# Fitting a nanobody to a Nudix hydrolase domain

The target is a Nudix hydrolase domain-containing protein from Candidatus Magasanikbacteria: MTEKDLPKLKYDAGAIVINKKTRAIALIKMHHNVWGFPKGGIKENESTLNAAKREVYEETGIKEVEVIAELPPYQRPNSYKLDERLNINMYIFETDEDDLKPVGYDIAEVKWVAIEDVPATLTMTEDIDFFMEVRHKII

The starting binder is a 116-residue nanobody (VHH): QVQLVESGGGLVQPGGRLRLSCAASGFPSKISLMQWYRQSPGTERELVAAILLRVGRPDYGDSVKGRFTISRDNAKTTVYLEMNSLKPEDTATYYCSAFPSSEDYWGRGTQVTVSS

Folding the sequences together gives this model.
Amino acid sequence: MTEKDLPKLKYDAGAIVINKKTRAIALIKMHHNVWGFPKGGIKENESTLNAAKREVYEETGIKEVEVIAELPPYQRPNSYKLDERLNINMYIFETDEDDLKPVGYDIAEVKWVAIEDVPATLTMTEDIDFFMEVRHKII
Amino acid sequence: QVQLVESGGGLVQPGGRLRLSCAASGFPSKISLMQWYRQSPGTERELVAAILLRVGRPDYGDSVKGRFTISRDNAKTTVYLEMNSLKPEDTATYYCSAFPSSEDYWGRGTQVTVSS
């Protein structure tokens, strides 16, 4: 057996969302106990930026954001379906909004996490590695 | 050198059990996911089980839920597939894979044959 089967690839968009006053990062917890960044599937005819803003709103309740940067995409397993791989297009957003409200059946919790605590809070190895690579861009 | 080595296959009777092993070595970065796939002649490769190594969270194909269990030994970078209540339709070559890899590496497989 020499020919390999590739995992299914799905395209997501999301953001590292920074509280402008505290510099804390918004993280979400899914019902299967996976902590991650707010993100989700890009809809047909939707830009990656608009998908990221929509998913941030849906998963954290944060509506108004300043777009600080577009980050390189990264891949990881879909934590809900391990035979799928996600290609995640990420942004850095800043916001003046403090109130976090989980807005779906899939979101068990949302919280502000101090930057130094983010690696210990994230569940997926690839999310941790990505955060550590781009941490220098978070002032 | 990157290696995935499957072992533990064999011939068993229906209702029997087997334990497969997959040992990973030589990967340049930390493996986050290991998977078992299977393939019978004339069919497409099918996911059997997967495990996130960091947290131990498993996932299973529908046809094996409740009968198969995947587990890990992170010290050895090894995963196991405990196969119980084996049926003739479980007959296949079982393959291991790992993520991340720059090339999604597959081993040679180990044959499982369930026959009365």

The nanobody sits across a target loop running from Pro77 to Asp83 and a neighbouring stretch from Thr123 to Glu126, with its framework near the target's N-terminus. Numbering is sequential along each chain, not by an antibody scheme.

Every structure and binding outcome here is a computational prediction, and none comes from an assay. Each candidate carries substitutions in the nanobody and is compared with the baseline, the best design so far.

## CDR3 and its partners across the site

What does p.Arg54Ser/p.Phe99Leu do? It underperforms badly in silico. In the baseline, Arg54 in CDR2 hydrogen-bonds to the backbone of target Thr123, while Phe99 in CDR3 rests against target Arg76, Pro77, Arg85 and Glu126. Both replacements are smaller, but the candidate cannot be placed reliably on the target, and neither can be blamed alone.

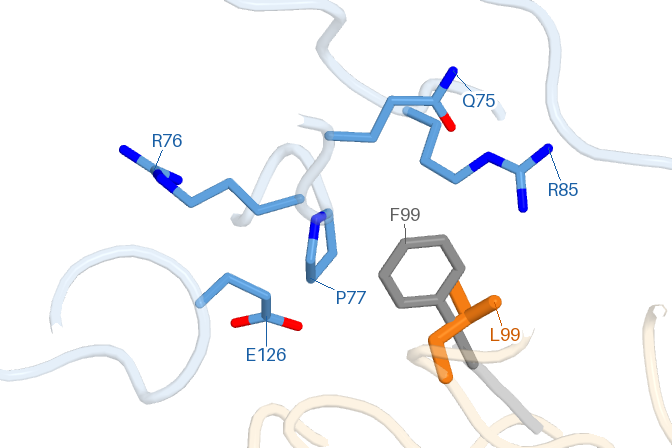
The p.Phe99Leu substitution near target Arg76, Pro77, Arg85 and Glu126, with the old side chain gray, the new one orange and target residues blue. These views use one predicted model apiece and draw its polar contacts as dashes; some don't hold up in repeat predictions, and the text doesn't count them.

How does p.Asp104Gln fare? It is predicted to weaken binding sharply. Asp104 in CDR3 lies against target Lys4 and forms a salt bridge with target Arg85. Glutamine is longer and neutral, and no dependable binding geometry emerges, which suggests that the charge pair helps anchor the loop.

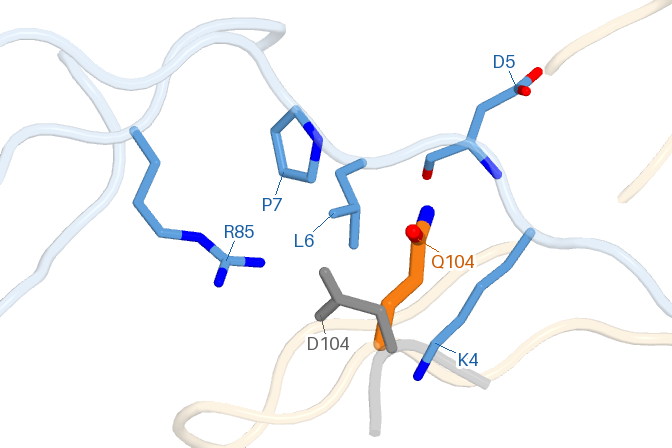
The p.Asp104Gln variant laid onto the baseline's pose, near target Lys4 and Arg85.

What about p.Leu33Asn/p.Phe99Lys? This pair underperforms by a wide margin in silico. Leu33 in CDR1 nestles against target Pro77 and Leu82, and Phe99 shares that proline. The candidate's placement is uncertain, but polar side chains plausibly suit this greasy patch poorly, and lysine would bring positive charge toward target Arg85.

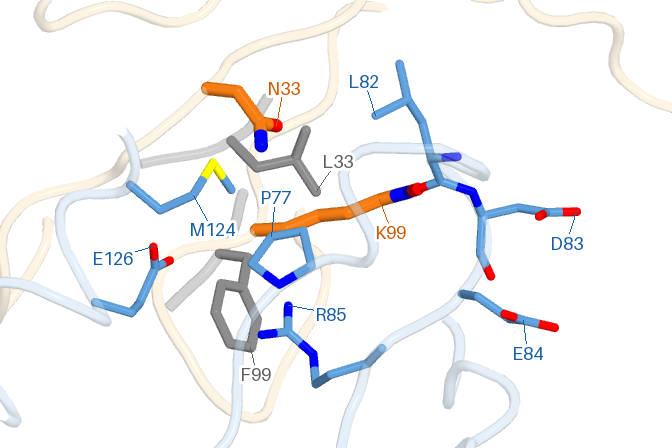
The p.Leu33Asn/p.Phe99Lys substitutions near target Pro77, Leu82, Arg85 and Glu126.

## CDR1 and CDR2 along the target's loops

Where does p.Arg57Val/p.Asp59Met lead? Binding is predicted to weaken. In CDR2, Arg57 leans on target His32 and hydrogen-bonds to the backbone of target Ser79, while Asp59 touches target Leu82 and bonds to its backbone. Neither new side chain can form comparable bonds, and valine has little reach. Either could matter, though there is no trustworthy model of the complex to check.

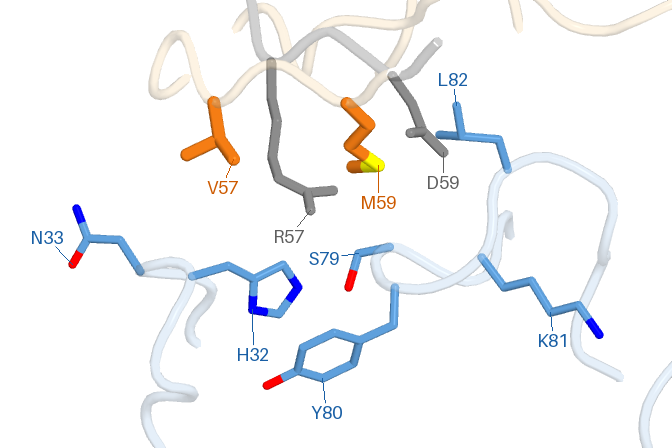
The p.Arg57Val/p.Asp59Met substitutions near target His32, Ser79, Tyr80 and Leu82.

What happens with p.Ser32His/p.Arg57Asn? The candidate heavily underperforms in silico. Binder Ser32 in CDR1 hydrogen-bonds to target Glu126, and histidine may be too bulky to take its place. Asparagine at 57 may also fall short of the surface arginine reaches. With the binding mode unresolved, both ideas remain inferences.

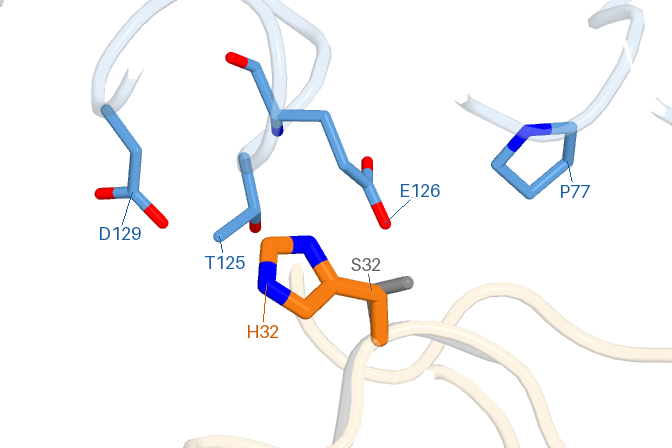
The p.Ser32His substitution, with the variant laid onto the baseline's pose, near target Thr125 and Glu126.

And p.Ser32Arg/p.Val55Ala? These are predicted to weaken binding greatly. Val55 in CDR2 only grazes target Thr123, whereas Ser32 has its bond to target Glu126. Arginine complements glutamate in charge, yet the candidate finds no convincing position. Position 32 may simply lack room, although neither larger residue is tested alone.

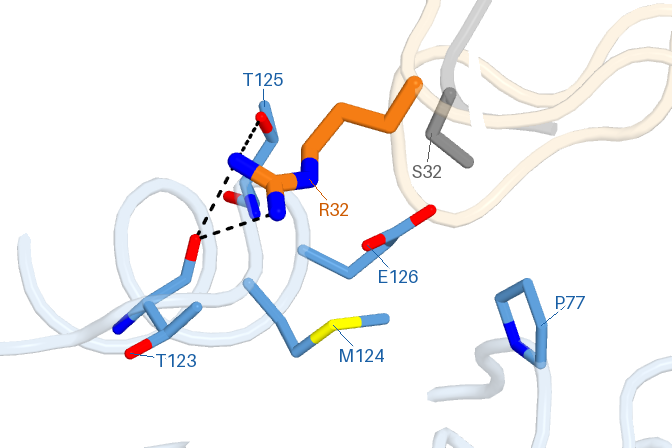
The p.Ser32Arg substitution near target Thr123, Met124, Thr125 and Glu126.

What comes of p.Arg54Val/p.Pro100Arg? It outperforms the baseline in silico, and both substitutions carry forward. Val54 rests on target Thr123 in place of arginine's backbone bond. In CDR3, Pro100 only brushes target Glu126, but Arg100 forms a salt bridge with target Asp129, a natural match for this acidic helix.

The nanobody also shifts, bringing Leu52 against target Ser79 and letting Arg57 bond to the backbone of target Tyr80. The gain could come from either substitution or from this reseating.

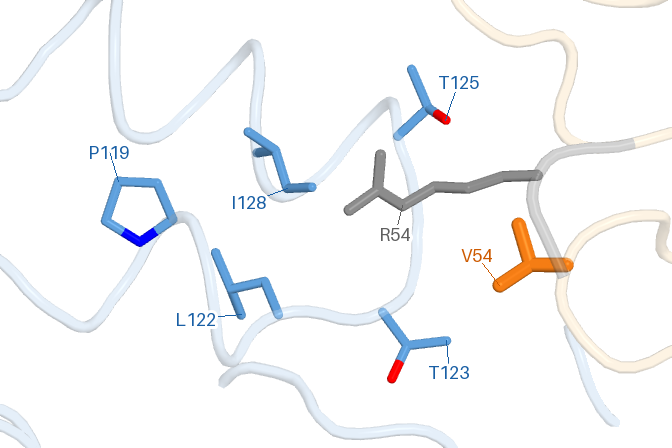
The p.Arg54Val substitution near target Leu122, Thr123 and Thr125.

How does p.Arg57Tyr compare? It is predicted to strengthen binding and joins the baseline. Arg57 lies against target Tyr80 and bonds to the backbone of target Ser79 and Tyr80. Tyrosine gives up those bonds and sits against both target His32 and Tyr80, suggesting that a large aromatic ring suits these ring-shaped neighbours.

Elsewhere, Val55 meets target Asn33 and Val34, and Asp59 regains its bond to the backbone of target Leu82. Phe99 loses touch with target Gln75 and Arg76.

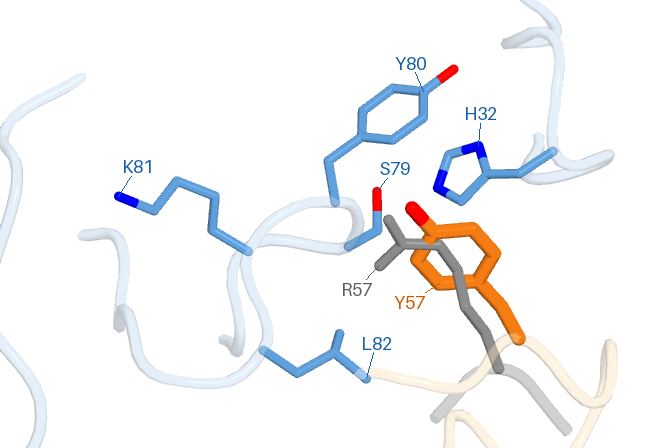
The p.Arg57Tyr substitution near target His32, Ser79 and Tyr80.

What is the effect of p.Ser29Asn/p.Leu52His? The pair markedly underperforms in silico. Leu52 in CDR2 spans target Ser79, Leu82 and Met124, while histidine keeps only the methionine. In CDR1, Ser29 skims target Thr125, and asparagine makes no lasting contact.

Phe99 recovers target Gln75 and Arg76, but Ser32 loses its bonds to target Thr125, and Val55 leaves target Asn33. A polar ring in a largely hydrophobic spot is a plausible cause, though the substitutions are not separated.

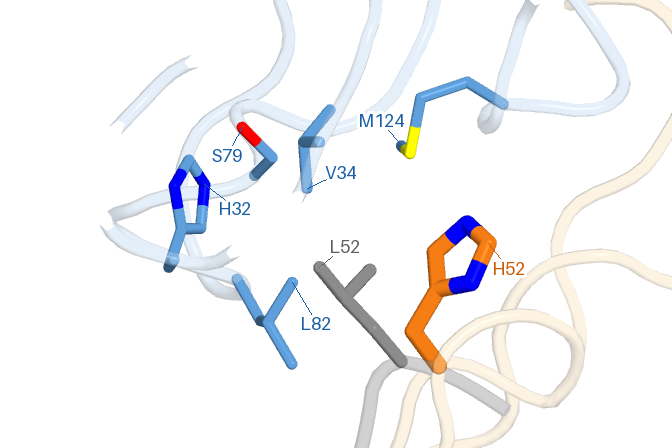
The p.Leu52His substitution near target Ser79, Leu82 and Met124.

How about p.Ala50Met/p.Tyr57His? Predicted binding weakens substantially. Ala50 in CDR2 touches target Leu82, and methionine extends to target Asp83 as well. The smaller ring of His57 leaves target His32 and Tyr80, making only glancing contact with target Ser79 and Leu82.

Binder Tyr37 gains a bond to the backbone of target Asp5, and Phe99 reaches target Arg76. However, Gln35 loses its bond to the backbone of target Leu82, and Ser32 lets go of target Thr125. Crowding at 50, lost packing at 57, or both may unseat the nanobody.

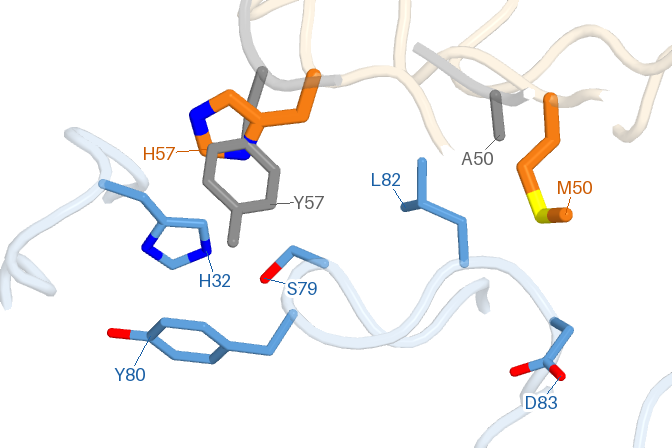
The p.Ala50Met/p.Tyr57His substitutions near target His32, Tyr80, Leu82 and Asp83.

## Around the CDR1 and CDR3 loops

What does p.Ile31Leu/p.Glu103Val bring? It outperforms the baseline in silico, so both substitutions stay. Position 31 in CDR1 just brushes target Thr125 with either side chain, and position 103 in CDR3 has no persistent target contact before or after. The contacts do not explain the gain.

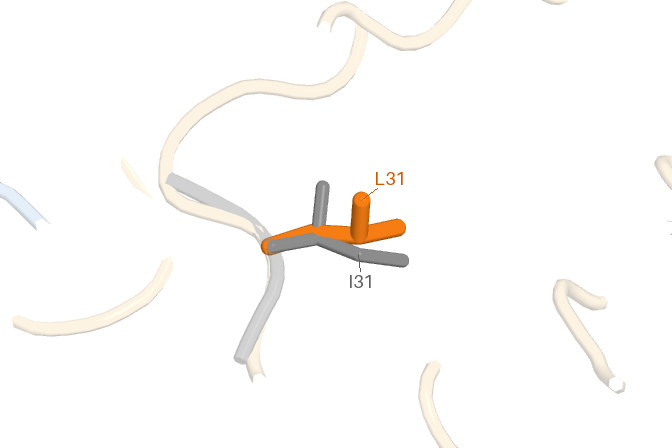
The p.Ile31Leu substitution, with no target residue close enough to be drawn.

What follows from p.Phe99Ile/p.Asp104Glu? It is predicted to weaken binding severely. Phe99 covers target Pro77, Arg85 and Glu126, while isoleucine loses the proline and scarcely reaches the others. Asp104 touches target Leu6 and pairs with target Arg85, but glutamate holds neither, despite having the same charge. Framework Trp106 also parts from target Met1. Shape and length appear to matter here, though the loss cannot be divided between the two positions.

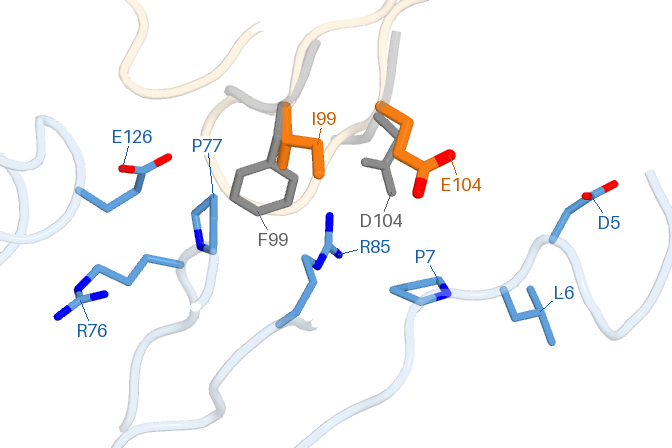
The p.Phe99Ile/p.Asp104Glu substitutions near target Leu6, Pro77, Arg85 and Glu126.

How does p.Leu33Phe/p.Ser102Leu turn out? It underperforms in silico. Leu102 in CDR3 settles against target Gln75, which serine only grazes. Phe33 keeps target Pro77 but loses target Leu82, so leucine may fit between those two better than a rigid ring does. The paired change leaves that unconfirmed.

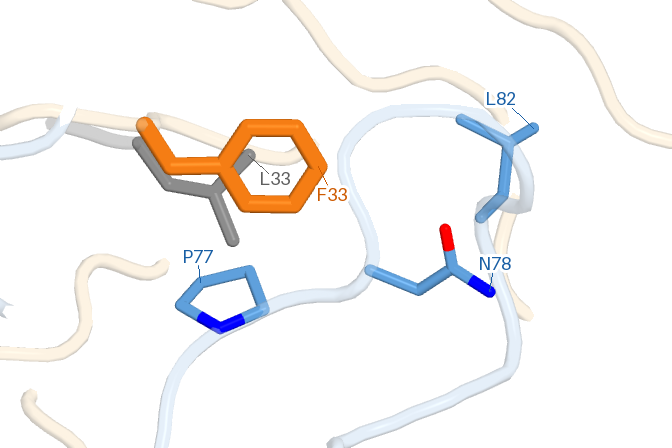
The p.Leu33Phe substitution near target Pro77, Asn78 and Leu82.

## The rim beside target Thr123 and Thr125

What does p.Val54Ile do? It performs about the same in silico, and the baseline keeps valine. Both branched side chains rest on target Thr123, and isoleucine's extra carbon finds no new partner.

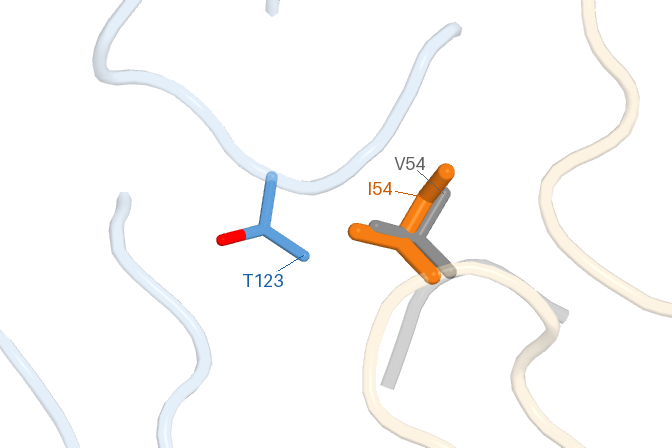
The p.Val54Ile substitution beside target Thr123.

And p.Ser29Gly? It is predicted to strengthen binding and is kept. Neither serine in the current baseline nor glycine holds a contact with the target, so the interface offers no direct explanation. Glycine's backbone freedom might help CDR1 settle, but that is conjecture.

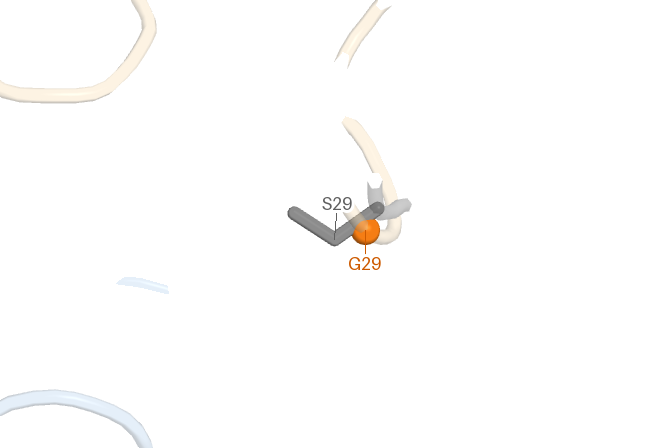
The p.Ser29Gly substitution, with no target residue near enough to be shown.

## The interface as a whole

The best design carries p.Ser29Gly/p.Ile31Leu/p.Arg54Val/p.Arg57Tyr/p.Pro100Arg/p.Glu103Val. It far outperforms the starting nanobody in silico, and its interface is modelled with confidence.

Its sequence is: QVQLVESGGGLVQPGGRLRLSCAASGFPGKLSLMQWYRQSPGTERELVAAILLVVGYPDYGDSVKGRFTISRDNAKTTVYLEMNSLKPEDTATYYCSAFRSSVDYWGRGTQVTVSS

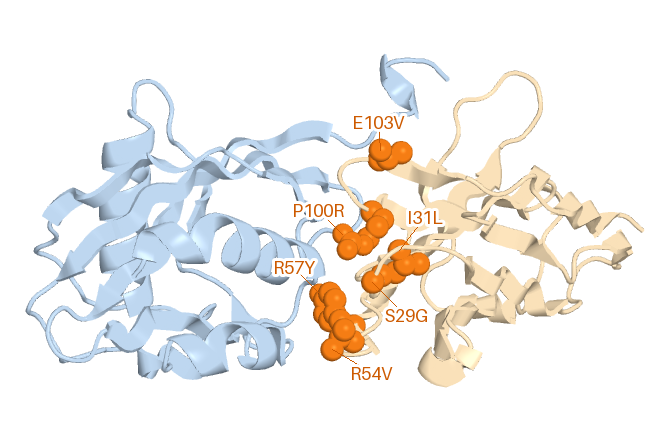
The final complex, with the target pale blue, the binder pale orange and side chains that differ from the start as orange spheres.

The predictions favor a hydrophobic centre around target Pro77, Leu82 and Met124, supplied by binder Leu33, a small Ala50, Leu52 and an aromatic Phe99. Binder Gln35 and Asp59 add hydrogen bonds to the backbone of target Leu82, and a compact Ser32 bonds to target Thr125 and Glu126.

Toward the edges, they favor tyrosine at binder position 57 against target His32 and Tyr80, and valine or isoleucine at 54 on target Thr123. Binder Asp104 pairs with target Arg85, and binder Arg100 with target Asp129. Gly29, and Leu31 together with Val103, are favored for reasons the contacts leave open.

The changes to avoid, on these predictions, are bulk at binder positions 32 and 50, polar residues at 33 and 52, a rigid ring at 33, smaller side chains at 57, and replacement of Phe99 or Asp104. Of these warnings, only the one for Asp104 rests on a substitution made alone, so the others are more tentative.